The target is a bacterial protein containing a ferritin-like domain. Its binding site is made of loops and adjoining helices, where hydrophobic side chains and glycines lie among charged residues.

Target sequence: MPENKIEEVDILNFALNLEYLEAEFYTYATTGKSITTFGVGARGGANGDNPANGGTTKGGAKVSFSKEESILHDIAAQIAADERAHVVLLRGALGSSAVAMPNIDLSALGFGFANQSDFLRAARILEDIGVTAYSGAAGMLRTPGIITAAAGLLGAEAEHAAAIRTHIARLKIETTAMDGVDLAPPPSGDARQVLSIKLSDGLIASRTAGEVLYLAFGGKAGAKQGGFFPTGLNGTIVSSTQAAAAEKVAA

The starting binder is a nanobody: QVQLQESGGGSVQAGGSLKLSCAASGRAFDLKIMGWFRQAPGQDREFVATITSDGGTNYADSVKGRFTISRDNAKNTGYLQMNSLKPEDTAVYYCAASRKYLGGFKDNFDYWGQGTQVTVSS

Residues are numbered sequentially along each chain, not by an antibody scheme, and all edits are to the binder. Every structure and binding outcome here is computed, not measured.

## Variant 1: F105→W and K106→A

Both edits fall in CDR3 of the starting design, which has no reliable placement on the target. The pair is predicted to be beneficial and gives the new working design. W105 packs against target A108, L109, L215, G218 and G219 and hydrogen-bonds to the A108 backbone, while A106 makes no lasting contact. The larger ring plausibly anchors the loop, although the two edits' effects cannot be separated.

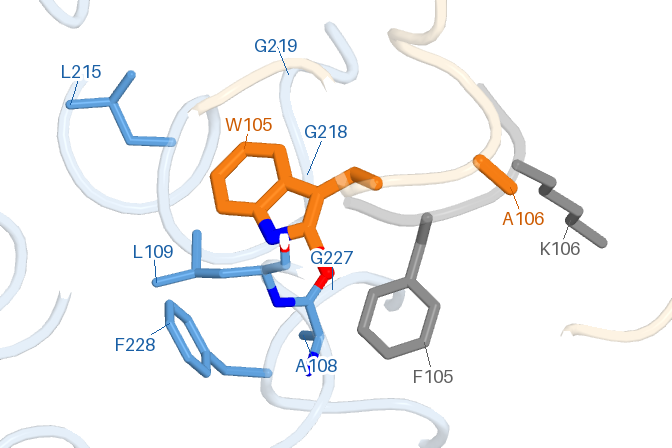
F105→W and K106→A near target A108, L109, L215 and G218, with old side chains gray, new ones orange and target residues blue. Dashes in these pictures mark polar contacts in a single prediction; some don't hold up in repeat predictions, and the text doesn't count them.

## Variant 2: K32→G and K100→Y

K32 in CDR1 forms a salt bridge with target E174, and K100 in CDR3 rests against target T176. Predicted affinity decreases sharply, and the working design stays. No dependable complex emerges, and losing either lysine's contact could be responsible.

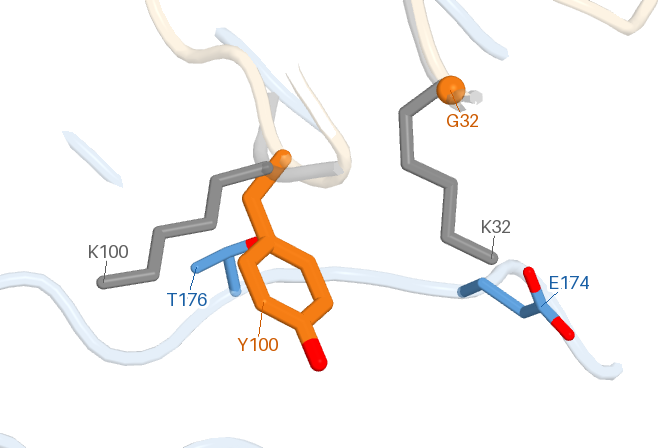
K32→G and K100→Y, overlaid on the earlier pose, near target E174 and T176.

## Variant 3: D107→Q

D107 in CDR3 lies against target K220 in a salt bridge. The edit is predicted to be neutral and is not kept. Q107 instead hydrogen-bonds to the backbone of target G218, and binder N58 meets target G110, which may offset the lost charge pair.

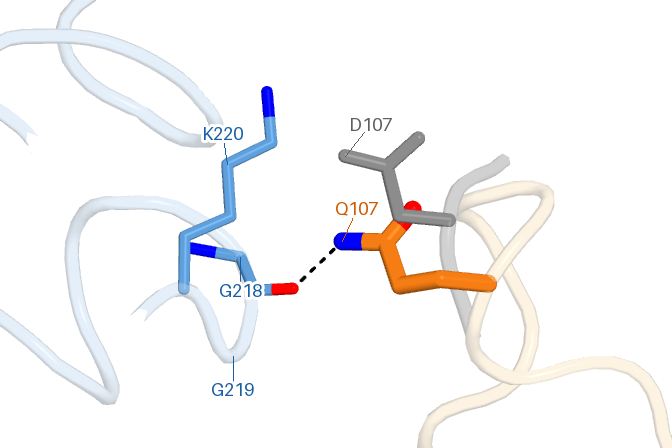
D107→Q beside target G218, G219 and K220.

## Variant 4: T50→V

T50 in CDR2 touches target G110 and hydrogen-bonds to its backbone. The variant comes out behind in the prediction and is dropped. Its placement is uncertain. Valine has threonine's shape without the hydroxyl, which suggests that the hydrogen bond matters.

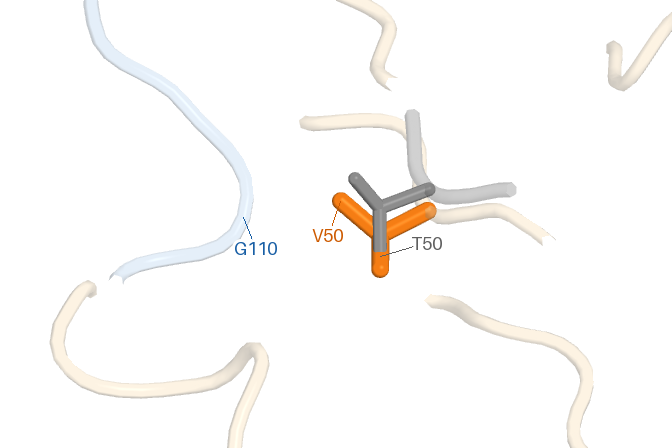
T50→V beside target G110.

## Variant 5: W105→N

W105 spans the target surface from A108 and L109 to L215, G218 and G219. The modelled interaction gets much weaker, so tryptophan stays. The binder has no convincing position, probably because a small amide cannot cover the surface that the ring buries.

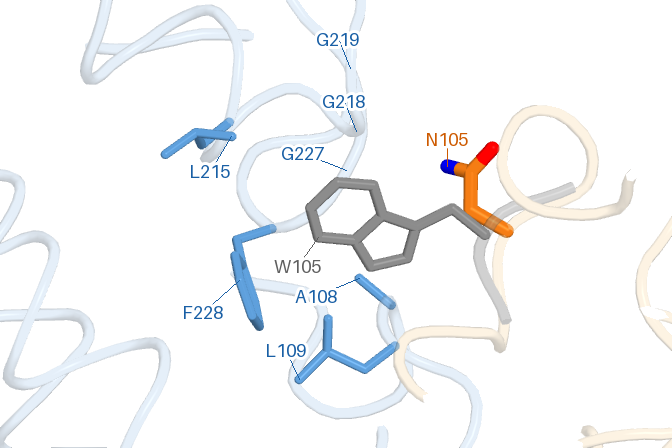
W105→N, overlaid on the earlier pose, near target A108, L109, L215 and G218.

## Variant 6: G56→M

G56 in CDR2 only brushes target A114, N115 and D118. Methionine is predicted to be strongly deleterious and is discarded. The complex is no longer well defined, perhaps because a long side chain has no room here.

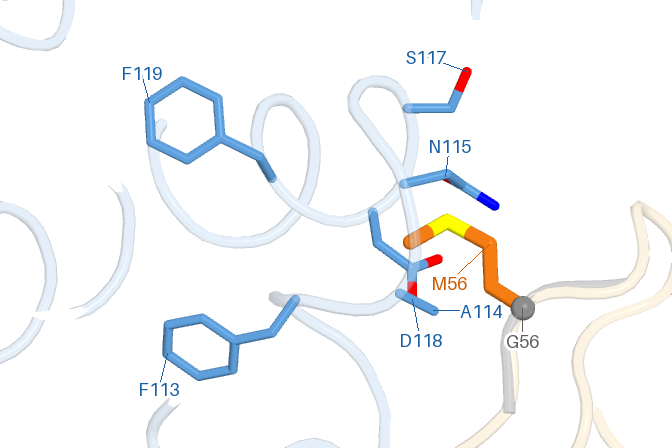
G56→M, overlaid on the earlier pose, near target A114, N115 and D118.

## Variant 7: G56→S

The same glycine, skimming target A114, N115 and D118, now becomes serine. Predicted affinity decreases steeply, and glycine remains. Since even this small side chain leaves the placement unresolved, the loop may need glycine's close approach or its unusual backbone angles.

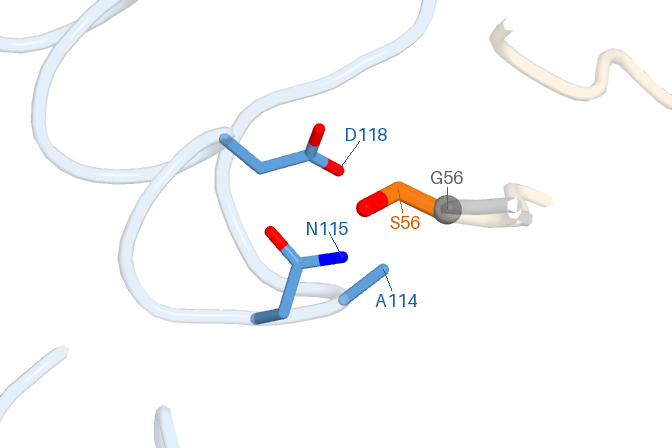
G56→S, overlaid on the earlier pose, near target A114, N115 and D118.

## Variant 8: S53→A and L102→F

S53 in CDR2 has no consistent target contact, whereas L102 in CDR3 touches target I125 and M178. The modelled interaction gets stronger, and both edits enter the working design. A53 remains unengaged, while F102 keeps leucine's partners and adds target L109 and L215. Binder W105 gains target G227 and F228 but loses its hydrogen bond to A108. Fuller coverage of the hydrophobic patch is a likely explanation, though A53 may also contribute.

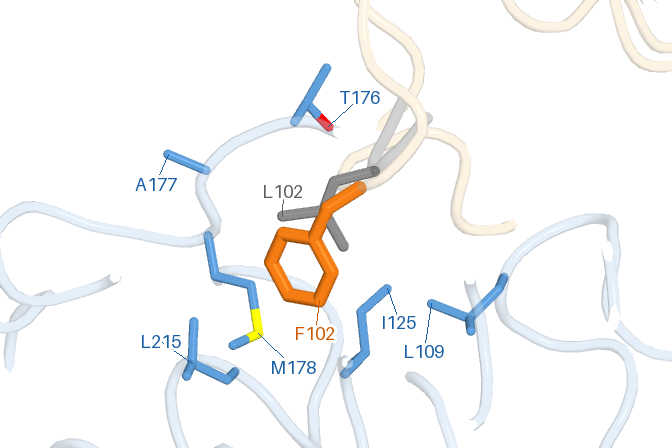
L102→F among target L109, I125, M178 and L215.

## Variant 9: T57→G

T57 in CDR2 grazes target A114. This variant comes out ahead in the prediction and becomes the working design. G57 is just as peripheral, but binder T52 now touches and hydrogen-bonds to target D118, and binder N58 reaches target G110. Removing the branched side chain may let CDR2 settle closer.

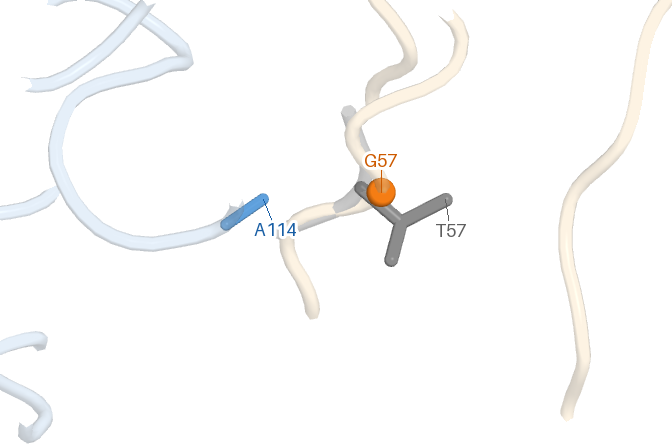
T57→G beside target A114.

## Variant 10: T50→Y and N108→L

T50 hydrogen-bonds to the backbone of target G110, as N108 in CDR3 does to that of target G218. Together the edits are predicted to be highly deleterious, and neither is kept. No reliable arrangement is found. Tyrosine may crowd G110, and leucine's side chain cannot hydrogen-bond, so either could be the cause.

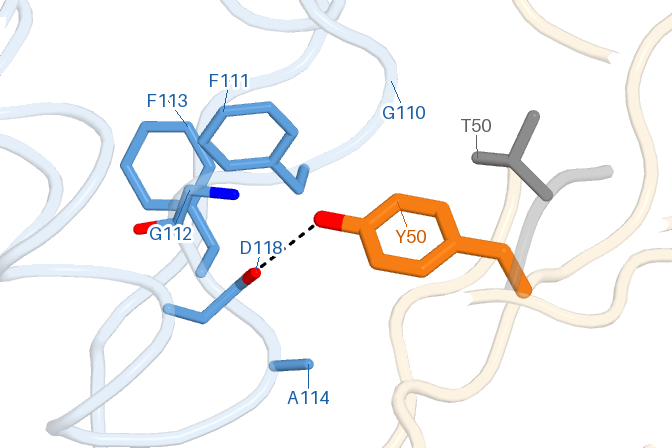
T50→Y near target G110, F111 and A114.

## Variant 11: T52→D and W105→E

T52 in CDR2 touches target F111 and hydrogen-bonds to target D118, while W105 covers target A108, L109, G218, G227 and F228. Predicted affinity decreases greatly, leaving the working design unchanged. The binder's position becomes uncertain. Aspartate may repel D118 and glutamate probably suits the nonpolar patch poorly, but their shares are unknown.

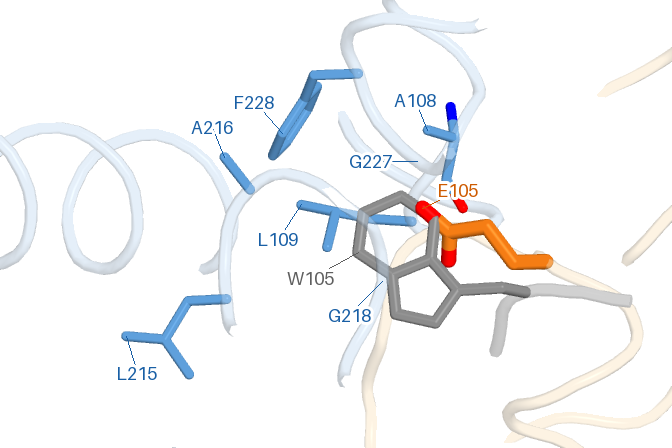
W105→E, overlaid on the earlier pose, near target A108, L109, G227 and F228.

## Variant 12: T52→L and D107→P

T52 contacts target F111 and D118, and D107 pairs with target K220. The variant comes out far behind in the prediction and is set aside. L52 lies against target F111 and R121 without the D118 hydrogen bond, P107 finds no steady partner, and binder I33 loses F111. Binder D61 gains a hydrogen bond to the target G59 backbone, and some like charges separate. Lost contacts or proline's rigid backbone may outweigh these gains.

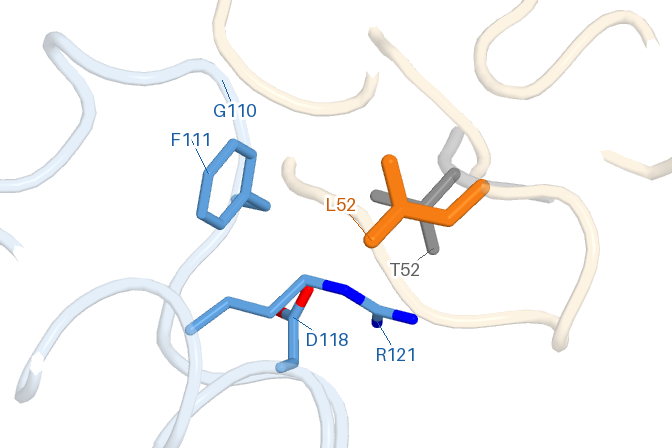
T52→L among target F111, D118 and R121.

## Variant 13: N58→A

N58 in CDR2 rests on target G110. Predicted affinity increases, and the edit joins the working design. A58 still touches G110, while the backbone of binder G57 hydrogen-bonds to target D118 in place of T52. The smaller side chain may allow a better fit of the loop.

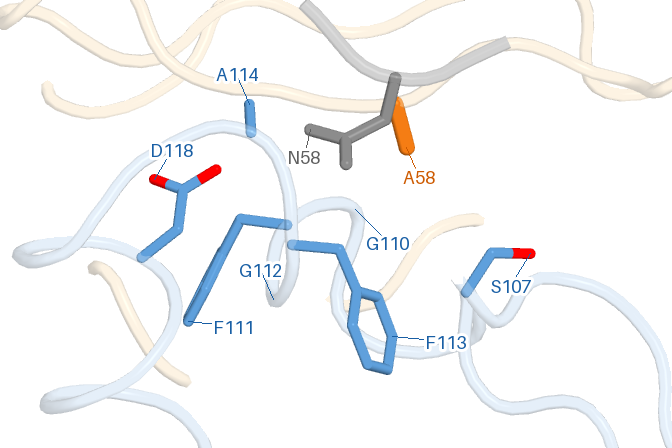
N58→A near target G110, F111 and D118.

## Variant 14: G57→Q

G57 hydrogen-bonds through its backbone to target D118. With glutamine the modelled interaction gets far weaker, so the edit is dropped. Q57 loses that bond and only skims target A114. Like the earlier threonine, it may hinder a loop shape that glycine permits.

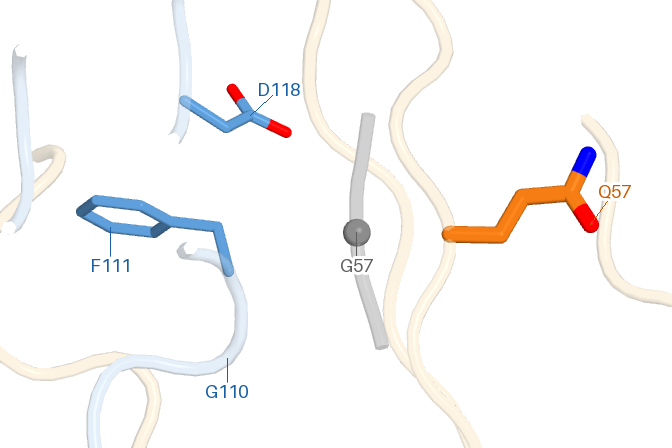
G57→Q near target G110, F111 and D118.

## Variant 15: Y101→D

Y101 in CDR3 packs against target F111, R121, E174 and T175, hydrogen-bonding to R121 and, through its backbone, to target T176. Aspartate is predicted to be severely deleterious, and tyrosine stays. D101 adds hydrogen bonds to T176 but loses F111, E174 and the bond to R121. Binder K100 leaves T176, while W105 regains its bond to target A108. The added bonds apparently cannot replace aromatic packing, and the new charge may repel E174.

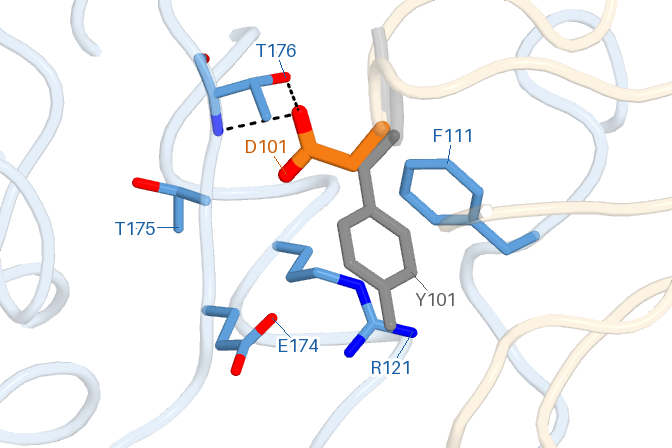
Y101→D among target F111, R121, E174 and T176.

## Variant 16: T50→I

T50 still sits against target G110, hydrogen-bonded to its backbone. The variant comes out far behind in the prediction and is not adopted. As with valine, no trustworthy placement results. The missing hydroxyl is a likely cause, perhaps compounded by extra bulk.

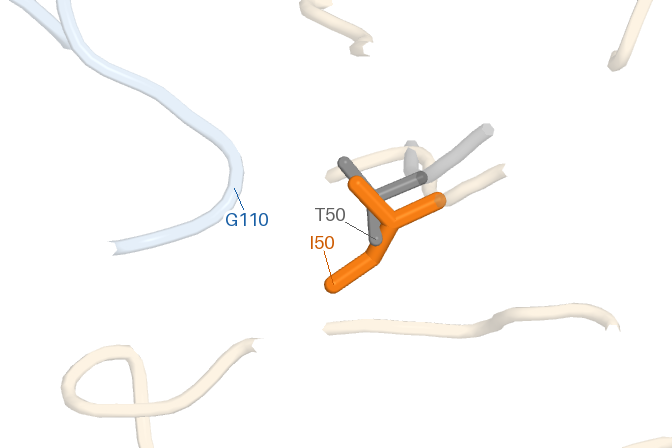
T50→I beside target G110.

## The resulting design

The best design is variant 13, which carries S53→A, T57→G, N58→A, L102→F, F105→W and K106→A. It comes out far ahead of the start in the prediction, with a confidently modelled interface.

Final sequence: QVQLQESGGGSVQAGGSLKLSCAASGRAFDLKIMGWFRQAPGQDREFVATITADGGGAYADSVKGRFTISRDNAKNTGYLQMNSLKPEDTAVYYCAASRKYFGGWADNFDYWGQGTQVTVSS

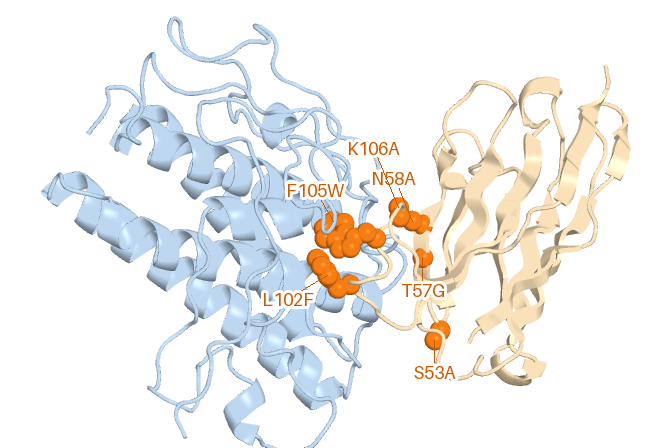
The final complex, with the target pale blue, the binder pale orange and side chains that differ from the start as orange spheres.

Against this target, the predictions favor large aromatic side chains in CDR3: Y101 against target F111 and R121, F102 on target L109, I125, M178 and L215, and W105 across target A108, L109, G218, G227 and F228. In CDR2 they favor small residues: threonine at 50 to bond with the target G110 backbone, glycine at 56 and 57, and alanine at 58. Binder I33 and T52 add packing on target F111. Binder K32, D54 and D107 pair with target E174, R121 and K220, respectively, although glutamine serves about as well at 107.

The predictions disfavor small polar replacements for the rings at 101 and 105, side chains at 56 or 57, and nonpolar or bulky substitutes for T50.